# Reading a Helical Binder's Interface, One Mutant at a Time

The target is a DUF6883 domain-containing protein from unclassified Synechococcales. The binder covers a surface built around the target's helix from Pro23 to Arg34. On one side lies the loop from Tyr16 to Asp21, with its acidic residues Asp19 and Asp21. On the other is the stretch from Lys107 to Gln110, which is rich in positive charge. Arg38, Pro39 and Leu80 complete the site.

Target sequence: MYLQNAIIEPRKLGGYLLDLDHPQGMGKCIYLMRAGFRPEEPEVLEQAILRLVASVEAVYDGEDSGRFFYSVTGPIYGPLNVVGAKTIWEMNNDEPRLYDFRFVTLKPRQRWK

The binder is a 93-residue minibinder made of helices. In the starting model, helix 1 sets Leu10 and Leu13 against the target's helix, while its acidic residues face Lys28, Arg34, Lys107 and Arg109. Helix 2 meets Pro23, helix 3 meets the acidic loop, and helix 4 and the loop before it reach Met33, Arg38 and Leu80.

Starting binder: GKMTSMDKLLDLLEALEEAGSVRLLRSIMAFLDRKFPKEFKALRKARESPDASDEEVLKHLQKLSKKLEKKSDVFEEFLAEVRAALEALAAAQ

In silico complex, binder last:
């Protein structure tokens, strides 16, 4: 299944993935900066993640307390380099219409080739 | 083997995040700030600078990576201590 309605909250980009001072984001920030992503241009990272979501099928990645997760794993194309990542998405079913998938986190996959 | 000291750092940071060990994550930040202050501070400044190019940021990452390799015995001993602490916390649960 390809995620059709993938949503990335802006705070996840500049305030987490690209924030060197975020304790849980520091490693991700270092990793993504190696690919050339910068906190001043969060839209570049956003588009690279959405490109991955459009090109690789999602896999069901379990549930926790009634929340359902999907993962999309593959290449993230940065301005300077390509890095591998597993992106985690939560299915949002709070609305009476088609489900949206909200970005949760990105996990480095250093051995992706 | 095939992993750099930077790669080992990144793997440990991922494991600590998955375990929810904010305290141990902060200990790594404090260690980098104490032992590699010039390189880590330069990276923080480059992150905050609107004028820094992608190449300039990568230079600071490469300098930090080279420093980590040059002092890998001290650095990797620290990482092993943090990983042992993580394992001890997991065993207590």
């Amino acid at each position: 299944m390809y995620l059709q309605n993938a949503i990335i909250e802006p705070r996840k980009l500049g305030g987490y993935l690209l924030d060197l001072d975020h304790p849980q984001g520091m490693g991700k920030c270092i990793y993504l900066m190696r690919a050339g992503f910068r906190p001043e241009e969060p839209e570049v990272l956003e588009q690279a993640i959405l490109r991955l979501v459009a090109s690789v099928e999602a896999v069901y990645d379990g549930e926790d307390s009634g929340r359902f997760f999907y993962s999309v794993t593959g290449p993230i194309y940065g301005p300077l380099n390509v890095v591998g990542a597993k992106t985690i998405w939560e299915m949002n079913n709070d609305e009476p219409r088609l489900y949206d998938f909200r970005f949760v986190t990105l996990k480095p996959r250093q051995r992706w080739k | 083997g095939k992993m750099t000291s930077m790669d080992k750092l990144l793997d440990l940071l991922e494991a600590l995040e998955e375990a929810g060990s904010v305290r141990l994550l902060r200990s790594i930040m404090a260690f980098l700030d104490r032992k590699f202050p010039k390189e880590f501070k330069a990276l923080r400044k480059a992150r905050e600078s609107p004028d820094a190019s992608d190449e300039e940021v990568l230079k600071h990452l490469q300098k930090l990576s080279k420093k980590l390799e040059k002092k890998s015995d001290v650095f990797e001993e620290f990482l092993a201590e943090v990983r042992a602490a993580l394992e001890a916390l997991a065993a207590a649960q």

All structures and binding outcomes here are computed, not measured, so experiments could disagree. Each mutant is compared with the parent, the leading design at that point.

## 1. Glu17 to Ser, Glu18 to Asp, Met29 to Arg

Together, the Glu17 to Ser, Glu18 to Asp and Met29 to Arg substitutions are predicted to produce much looser binding than the parent, which stays in place. In the parent, Glu17 hydrogen-bonds to target Tyr16 and pairs with Lys28, Glu18 pairs with Lys107, and Met29 packs against Asp21 and Met26. The mutant has no reliable modelled placement on the target, so its new contacts can't be read. Nor can the loss be pinned on one of the three.

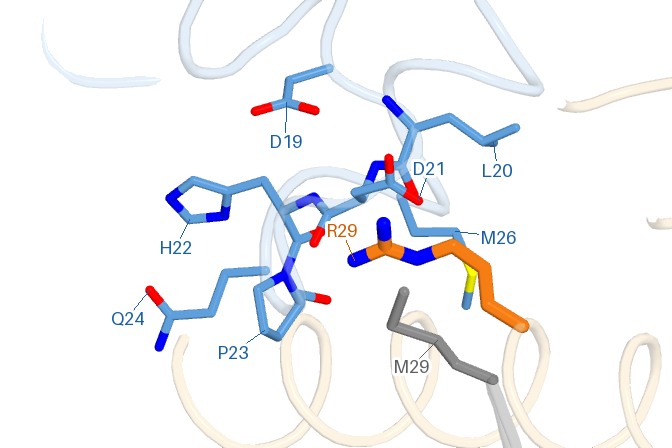
Binder Met29 (gray) to Arg (orange), laid onto the earlier design's pose, with target Asp19, Leu20, Asp21, His22, Pro23, Gln24 and Met26 in blue. Each close-up shows one of several predicted models, with close polar atoms joined by dashes; some don't hold up in repeat predictions, and the text doesn't count them.

## 2. Leu10 to Met, Glu14 to Trp

In the model, Leu10 to Met with Glu14 to Trp renders the binder far less sticky toward the target, and the parent is kept. Leu10 packs on Gly27, Ile30 and Arg34; Met10 packs on Ile30 and Tyr31 instead. Glu14 gives up its salt bridge with Arg109, and Trp14 rests on Pro108. Elsewhere, binder Asp11 loses its hydrogen bond to Gln110, and Arg47 loses contact with Leu20 and Asp21. Trp is much bulkier than Glu, which may disturb the fit, but the pair can't be separated.

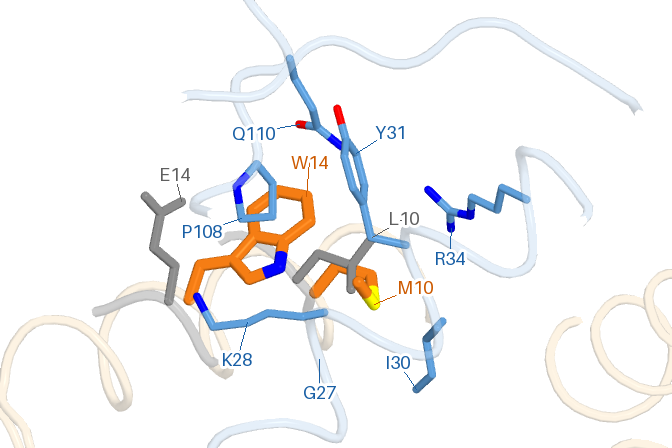
Binder Leu10 to Met and Glu14 to Trp, with target Gly27, Lys28, Ile30, Tyr31, Arg34, Pro108 and Gln110.

## 3. Leu58 to Pro

Introducing Leu58 to Pro is predicted to raise binding to the target, and this mutant becomes the new parent. Position 58, in helix 4, packs on target Leu80 before and after. The other changes are a trade: Glu14 swaps Arg109 for Lys28 as its salt-bridge partner, Glu17 packs on Lys28 but loses its hydrogen bond to Tyr16, Val22 gains Gln24, and Arg44 loses Leu20. The substitution acts alone, so the gain is its own, but the contacts don't clearly explain it.

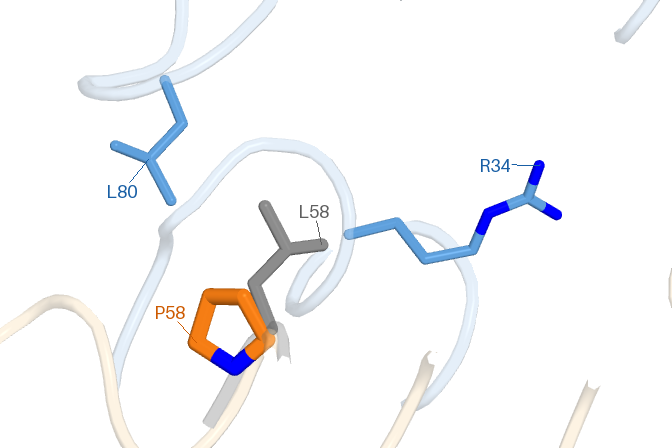
Binder Leu58 to Pro, with target Arg34 and Leu80.

## 4. Leu10 to Met, Glu18 to Arg

For the mutant with Leu10 to Met and Glu18 to Arg, the predicted result is a large loss relative to the parent, which carries on unchanged. Leu10 now also packs on Gln110, alongside Gly27, Ile30 and Arg34, and Glu18 forms a salt bridge with Lys107. The model can't place the mutant with confidence. Arg18 would bring positive charge toward a lysine, so repulsion is a plausible contributor, though Met10 may share the blame.

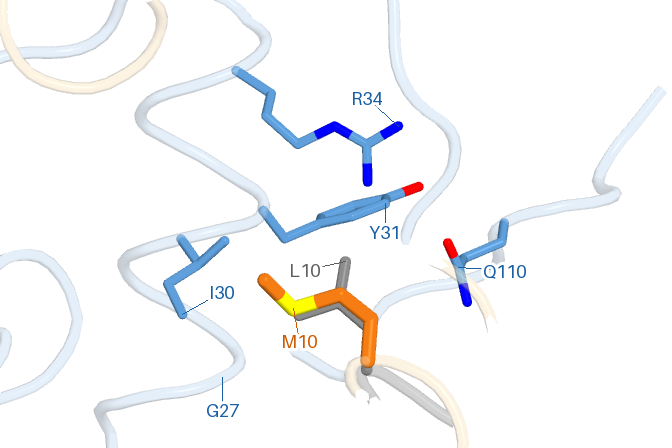
Binder Leu10 to Met, laid onto the earlier design's pose, with target Gly27, Ile30, Tyr31, Arg34 and Gln110.

## 5. Arg26 to Ile

Arg26 to Ile is predicted to produce much looser binding than the parent, so the parent remains. Arg26, on helix 2, packs on target Pro23. With Ile there, no trustworthy pose emerges. Ile is greasy and could in principle pack on a proline too, so this one contact doesn't explain so large a drop.

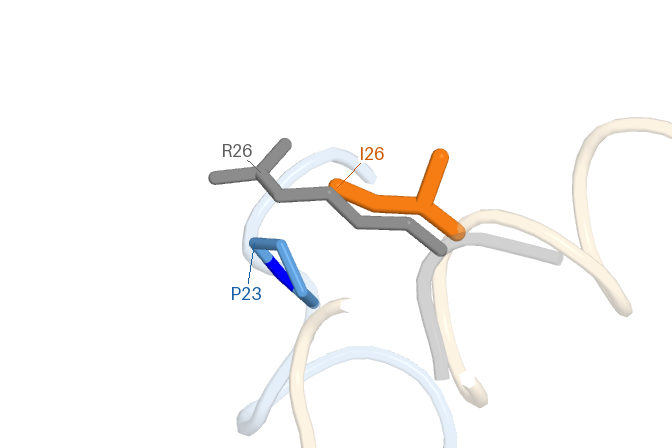
Binder Arg26 to Ile, laid onto the earlier design's pose, with target Pro23.

## 6. Asp11 to Ser

In the model, Asp11 to Ser renders the binder far less sticky toward the target, and the parent holds its place. Asp11 hydrogen-bonds to target Gln110 and forms a salt bridge with Arg111. Ser11 leaves the binder without a dependable placement. Ser is smaller and uncharged, so it can't replace the salt bridge, which may be part of the reason.

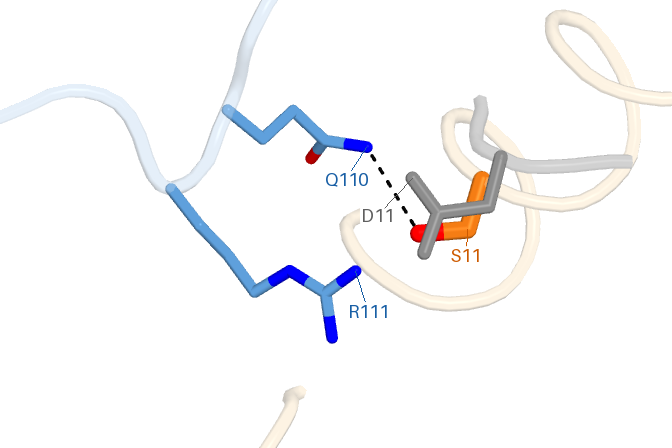
Binder Asp11 to Ser, with target Gln110 and Arg111.

## 7. Leu10 to Lys, Leu13 to Tyr, Glu14 to Asp

Introducing Leu10 to Lys, Leu13 to Tyr and Glu14 to Asp is predicted to lower binding severely, and the parent is retained. Leu10 packs on Gly27, Ile30, Arg34 and Gln110, Leu13 on Met26 and Gly27, and Glu14 pairs with Lys28 while touching Lys107 and Pro108. The mutant's pose is too uncertain to show what replaces them. Lys10 would put a positive charge in a greasy contact close to Arg34, a likely handicap, but the three effects are tangled together.

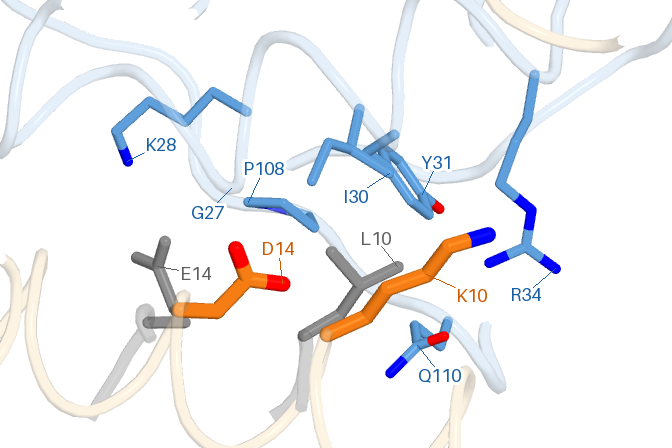
Binder Leu10 to Lys and Glu14 to Asp, laid onto the earlier design's pose, with target Gly27, Lys28, Ile30, Tyr31, Arg34, Pro108 and Gln110.

## 8. Ala52 to Asp

For the Ala52 to Asp mutant, the predicted result is a large loss relative to the parent, which is kept. Ala52 sits in the loop before helix 4, where its backbone hydrogen-bonds to Arg38. Asp52 holds no steady contact. Glu14 returns from Lys28 to Arg109, Glu17 and Val22 lose packing on Lys28 and Gln24, and binder Phe40 gains Met26. These mixed changes don't account for the size of the drop.

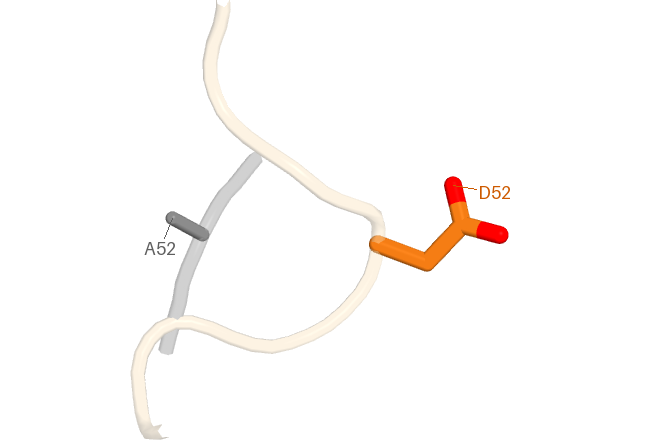
Binder Ala52 to Asp, with the old binder laid onto the new pose; no target residue is close enough to be drawn.

## 9. Arg47 to Tyr, Asp54 to Ala

Arg47 to Tyr with Asp54 to Ala is predicted to produce tighter binding than the parent, and the pair is carried forward. Arg47 packs on target Leu20 and Pro39, and its side chain hydrogen-bonds to the backbone of Leu18. Tyr47 keeps all that, adds packing on Leu18, Cys29 and Met33, and gains a backbone hydrogen bond to Arg38. Ala54 gives up a salt bridge with Arg38 and only grazes Leu80. An aromatic ring plausibly suits this greasy patch, but the pair shares the credit.

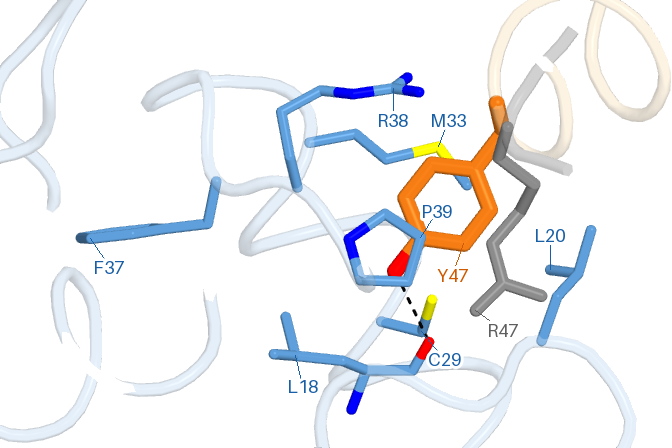
Binder Arg47 to Tyr, with target Leu18, Leu20, Cys29, Met33, Phe37, Arg38 and Pro39.

## 10. Leu10 to Ala, Asp11 to Asn, Glu14 to Asp

In the model, Leu10 to Ala, Asp11 to Asn and Glu14 to Asp together render the binder far less sticky toward the target, and the parent stays. Leu10 packs on Gly27, Ile30, Tyr31 and Gln110; Asp11 binds Gln110 and Arg111; Glu14 pairs with Arg109. No firm pose survives the changes. Ala is much smaller than Leu and would fill less of the contact, one possible cause among three.

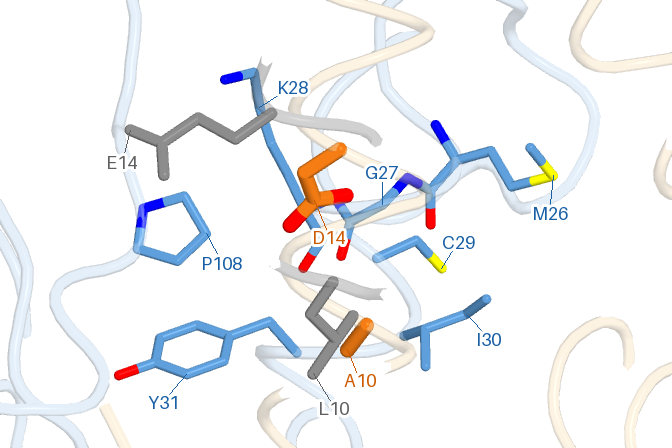
Binder Leu10 to Ala and Glu14 to Asp, laid onto the earlier design's pose, with target Met26, Gly27, Lys28, Cys29, Ile30, Tyr31 and Pro108.

## 11. Leu13 to Met, Met29 to Arg, Ala52 to Ser

Introducing Leu13 to Met, Met29 to Arg and Ala52 to Ser is predicted to raise binding to the target, and the triple mutant becomes the parent. Met13 still packs on Gly27 but drops Met26. Met29 packs on Asp21 and Met26; Arg29 keeps Met26, forms a salt bridge with Asp21, and its side chain hydrogen-bonds to the backbone of Leu20. Ser52 just brushes Arg38, and Asp11 loses its salt bridge with Arg111. Arg29's positive charge suits acidic Asp21, a likely help, though no substitution is isolated.

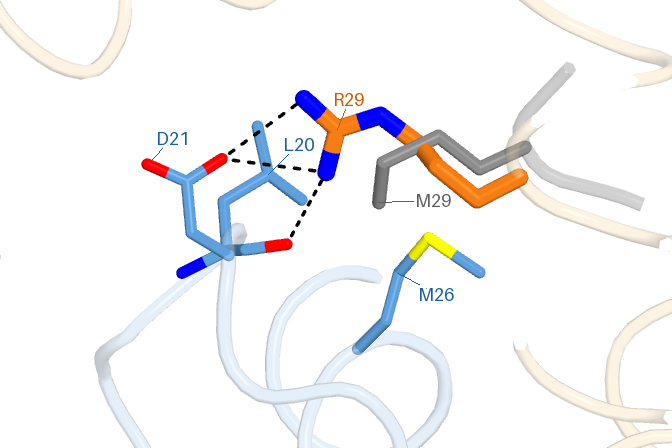
Binder Met29 to Arg, with target Leu20, Asp21 and Met26.

## 12. Glu17 to Thr, Arg44 to Ala, Glu48 to Lys

For the mutant with Glu17 to Thr, Arg44 to Ala and Glu48 to Lys, the predicted result is rough parity with the parent, which is left as it was. Thr17 loses the salt bridge with Lys28 and makes only faint contact there. Ala44 loses another with Asp21. Glu48 sits near Asp21 with like charge, whereas Lys48 forms a salt bridge with it. That new attraction may offset the losses.

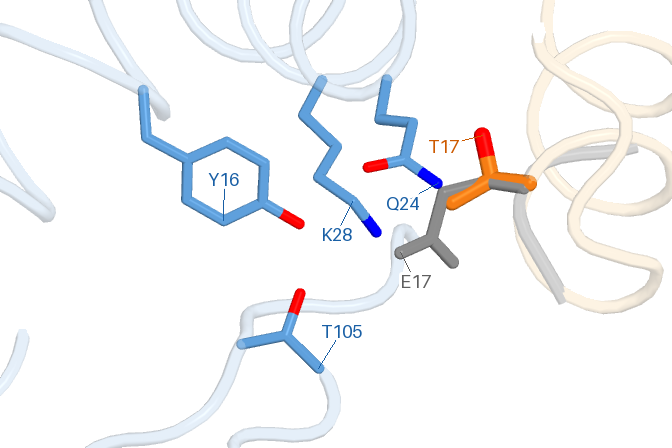
Binder Glu17 to Thr, with target Tyr16, Gln24, Lys28 and Thr105.

## 13. Pro50 to Tyr

Pro50 to Tyr is predicted to produce binding about equivalent to the parent's, and the parent is not replaced. Pro50, in the loop after helix 3, lies at the fringe of target Arg38 and Glu40. Tyr50 packs on Glu40, while binder Phe40 loses its packing on Leu20. One contact gained for one lost fits the even result.

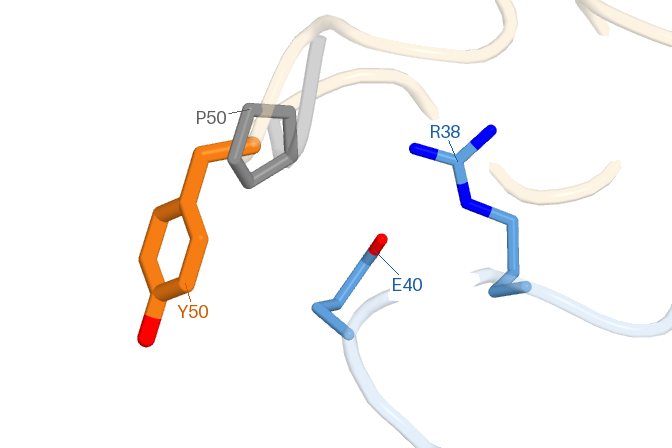
Binder Pro50 to Tyr, with target Arg38 and Glu40.

## 14. Glu14 to Gln, Val22 to Ile

In the model, Glu14 to Gln with Val22 to Ile leaves the binder about as sticky toward the target as before, and the parent continues. Glu14 forms a salt bridge with Lys28 and packs on Lys107 and Pro108. Neutral Gln14 loses that pairing and lightly touches Lys107, Pro108 and Arg109. Ile22, like Val22, packs on Pro23 and Gln24, as expected of two similar greasy side chains. The contacts don't show what makes up for the lost salt bridge.

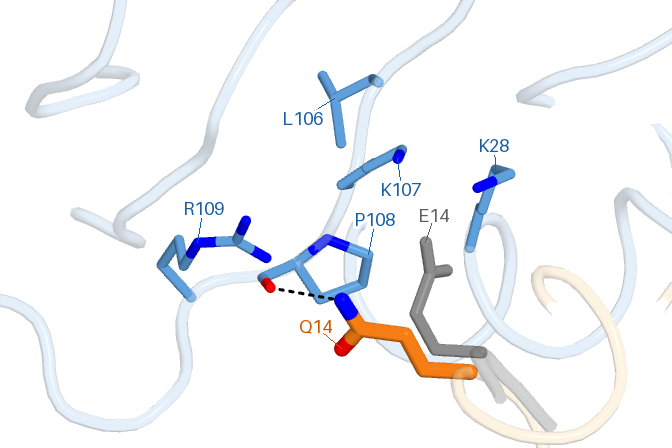
Binder Glu14 to Gln, with target Lys28, Leu106, Lys107, Pro108 and Arg109.

## 15. Asp7 to Glu, Ala54 to Tyr

Introducing Asp7 to Glu and Ala54 to Tyr is predicted to leave binding roughly intact, and the parent is unchanged. Asp7 pairs with Arg34; Glu7 pairs with Arg111 instead, and keeps its backbone hydrogen bond to Gln110. Tyr54 packs on Arg38, Pro79 and Leu80 and hydrogen-bonds to Glu41, far more than Ala54 manages. Yet the added contacts bring no clear predicted gain, and the model doesn't show why.

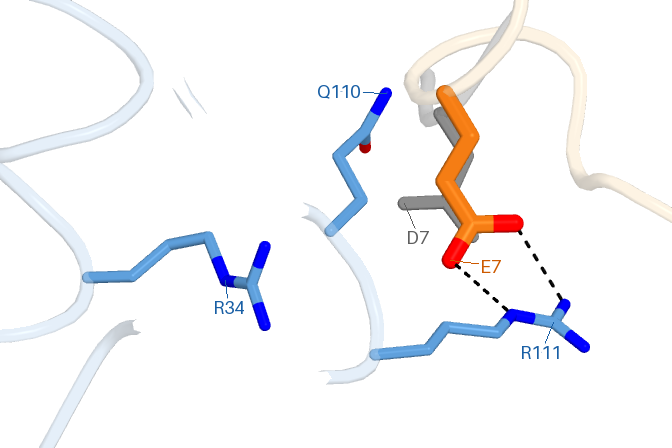
Binder Asp7 to Glu, with target Arg34, Gln110 and Arg111.

## 16. Asp11 to Pro, Leu25 to Ile

For the mutant with Asp11 to Pro and Leu25 to Ile, the predicted result is a plain loss relative to the parent, which stands. Asp11 hydrogen-bonds to Gln110; Pro11 barely meets it. Ile25 keeps Pro23 but loses Gln24. Glu14 trades Lys28 for Arg109, and Arg26 no longer packs on Pro23. Proline's side chain can't hydrogen-bond, which may contribute, but Ile25 is not ruled out.

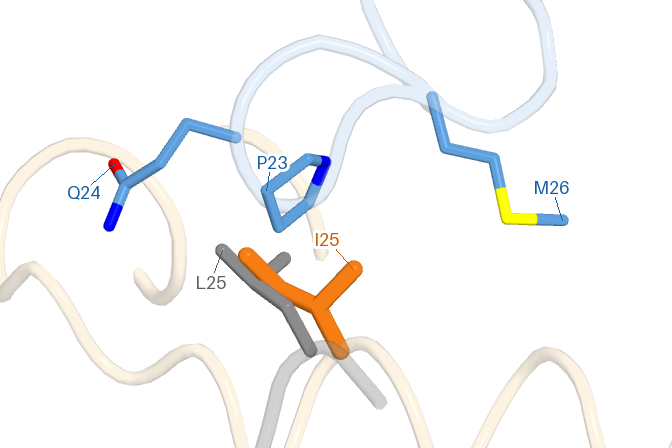
Binder Leu25 to Ile, with target Pro23, Gln24 and Met26.

## The design that leads

The best design is the mutant from trial 11. It carries Leu13 to Met, Met29 to Arg, Arg47 to Tyr, Ala52 to Ser, Asp54 to Ala and Leu58 to Pro, and is predicted to bind far better than the start.

Final binder: GKMTSMDKLLDLMEALEEAGSVRLLRSIRAFLDRKFPKEFKALRKAYESPDSSAEEVPKHLQKLSKKLEKKSDVFEEFLAEVRAALEALAAAQ

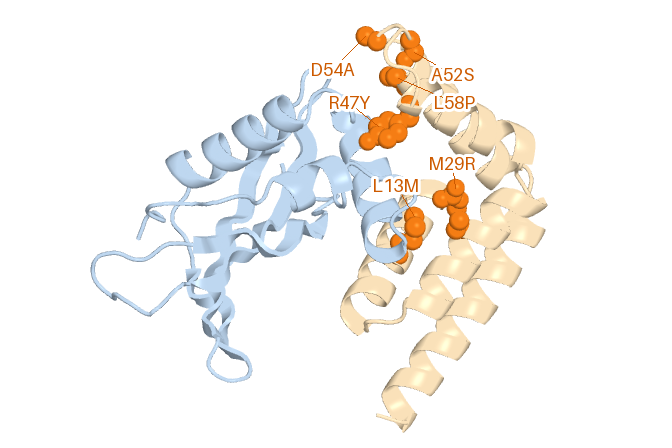
The whole final complex, with the target in pale blue, the binder in pale orange, and the side chains that differ from the start as orange spheres.

## What this target wants from a binder

The predictions favor keeping Leu10, a greasy side chain against Gly27, Ile30 and Tyr31. Met, Lys and Ala there all appear in mutants that fare far worse, though always with other substitutions. They also favor Asp11 beside Gln110: Ser alone is costly, and Asn and Pro appear only in losing combinations.

Opposite charge is a sensible guide, not a guarantee. Glu18 faces Lys107, and both mutants that change it do badly, in company. Glu14 and Glu17 look more forgiving, since Gln14 and Thr17 each occur in a mutant near parity. Near Asp21, positive charge seems welcome: Arg29 belongs to the best design, although it also appears in a failed combination.

Around Leu18, Leu20, Met33 and Pro39, the predictions favor an aromatic Tyr47, with credit shared with Ala54. Pro58 against Leu80 earns its gain alone. Arg26 is best left in place, and Asp is best avoided at position 52, even though the contacts explain neither result. Positions 50 and 54 accept Tyr without clear benefit, a reminder that more contacts need not mean tighter predicted binding.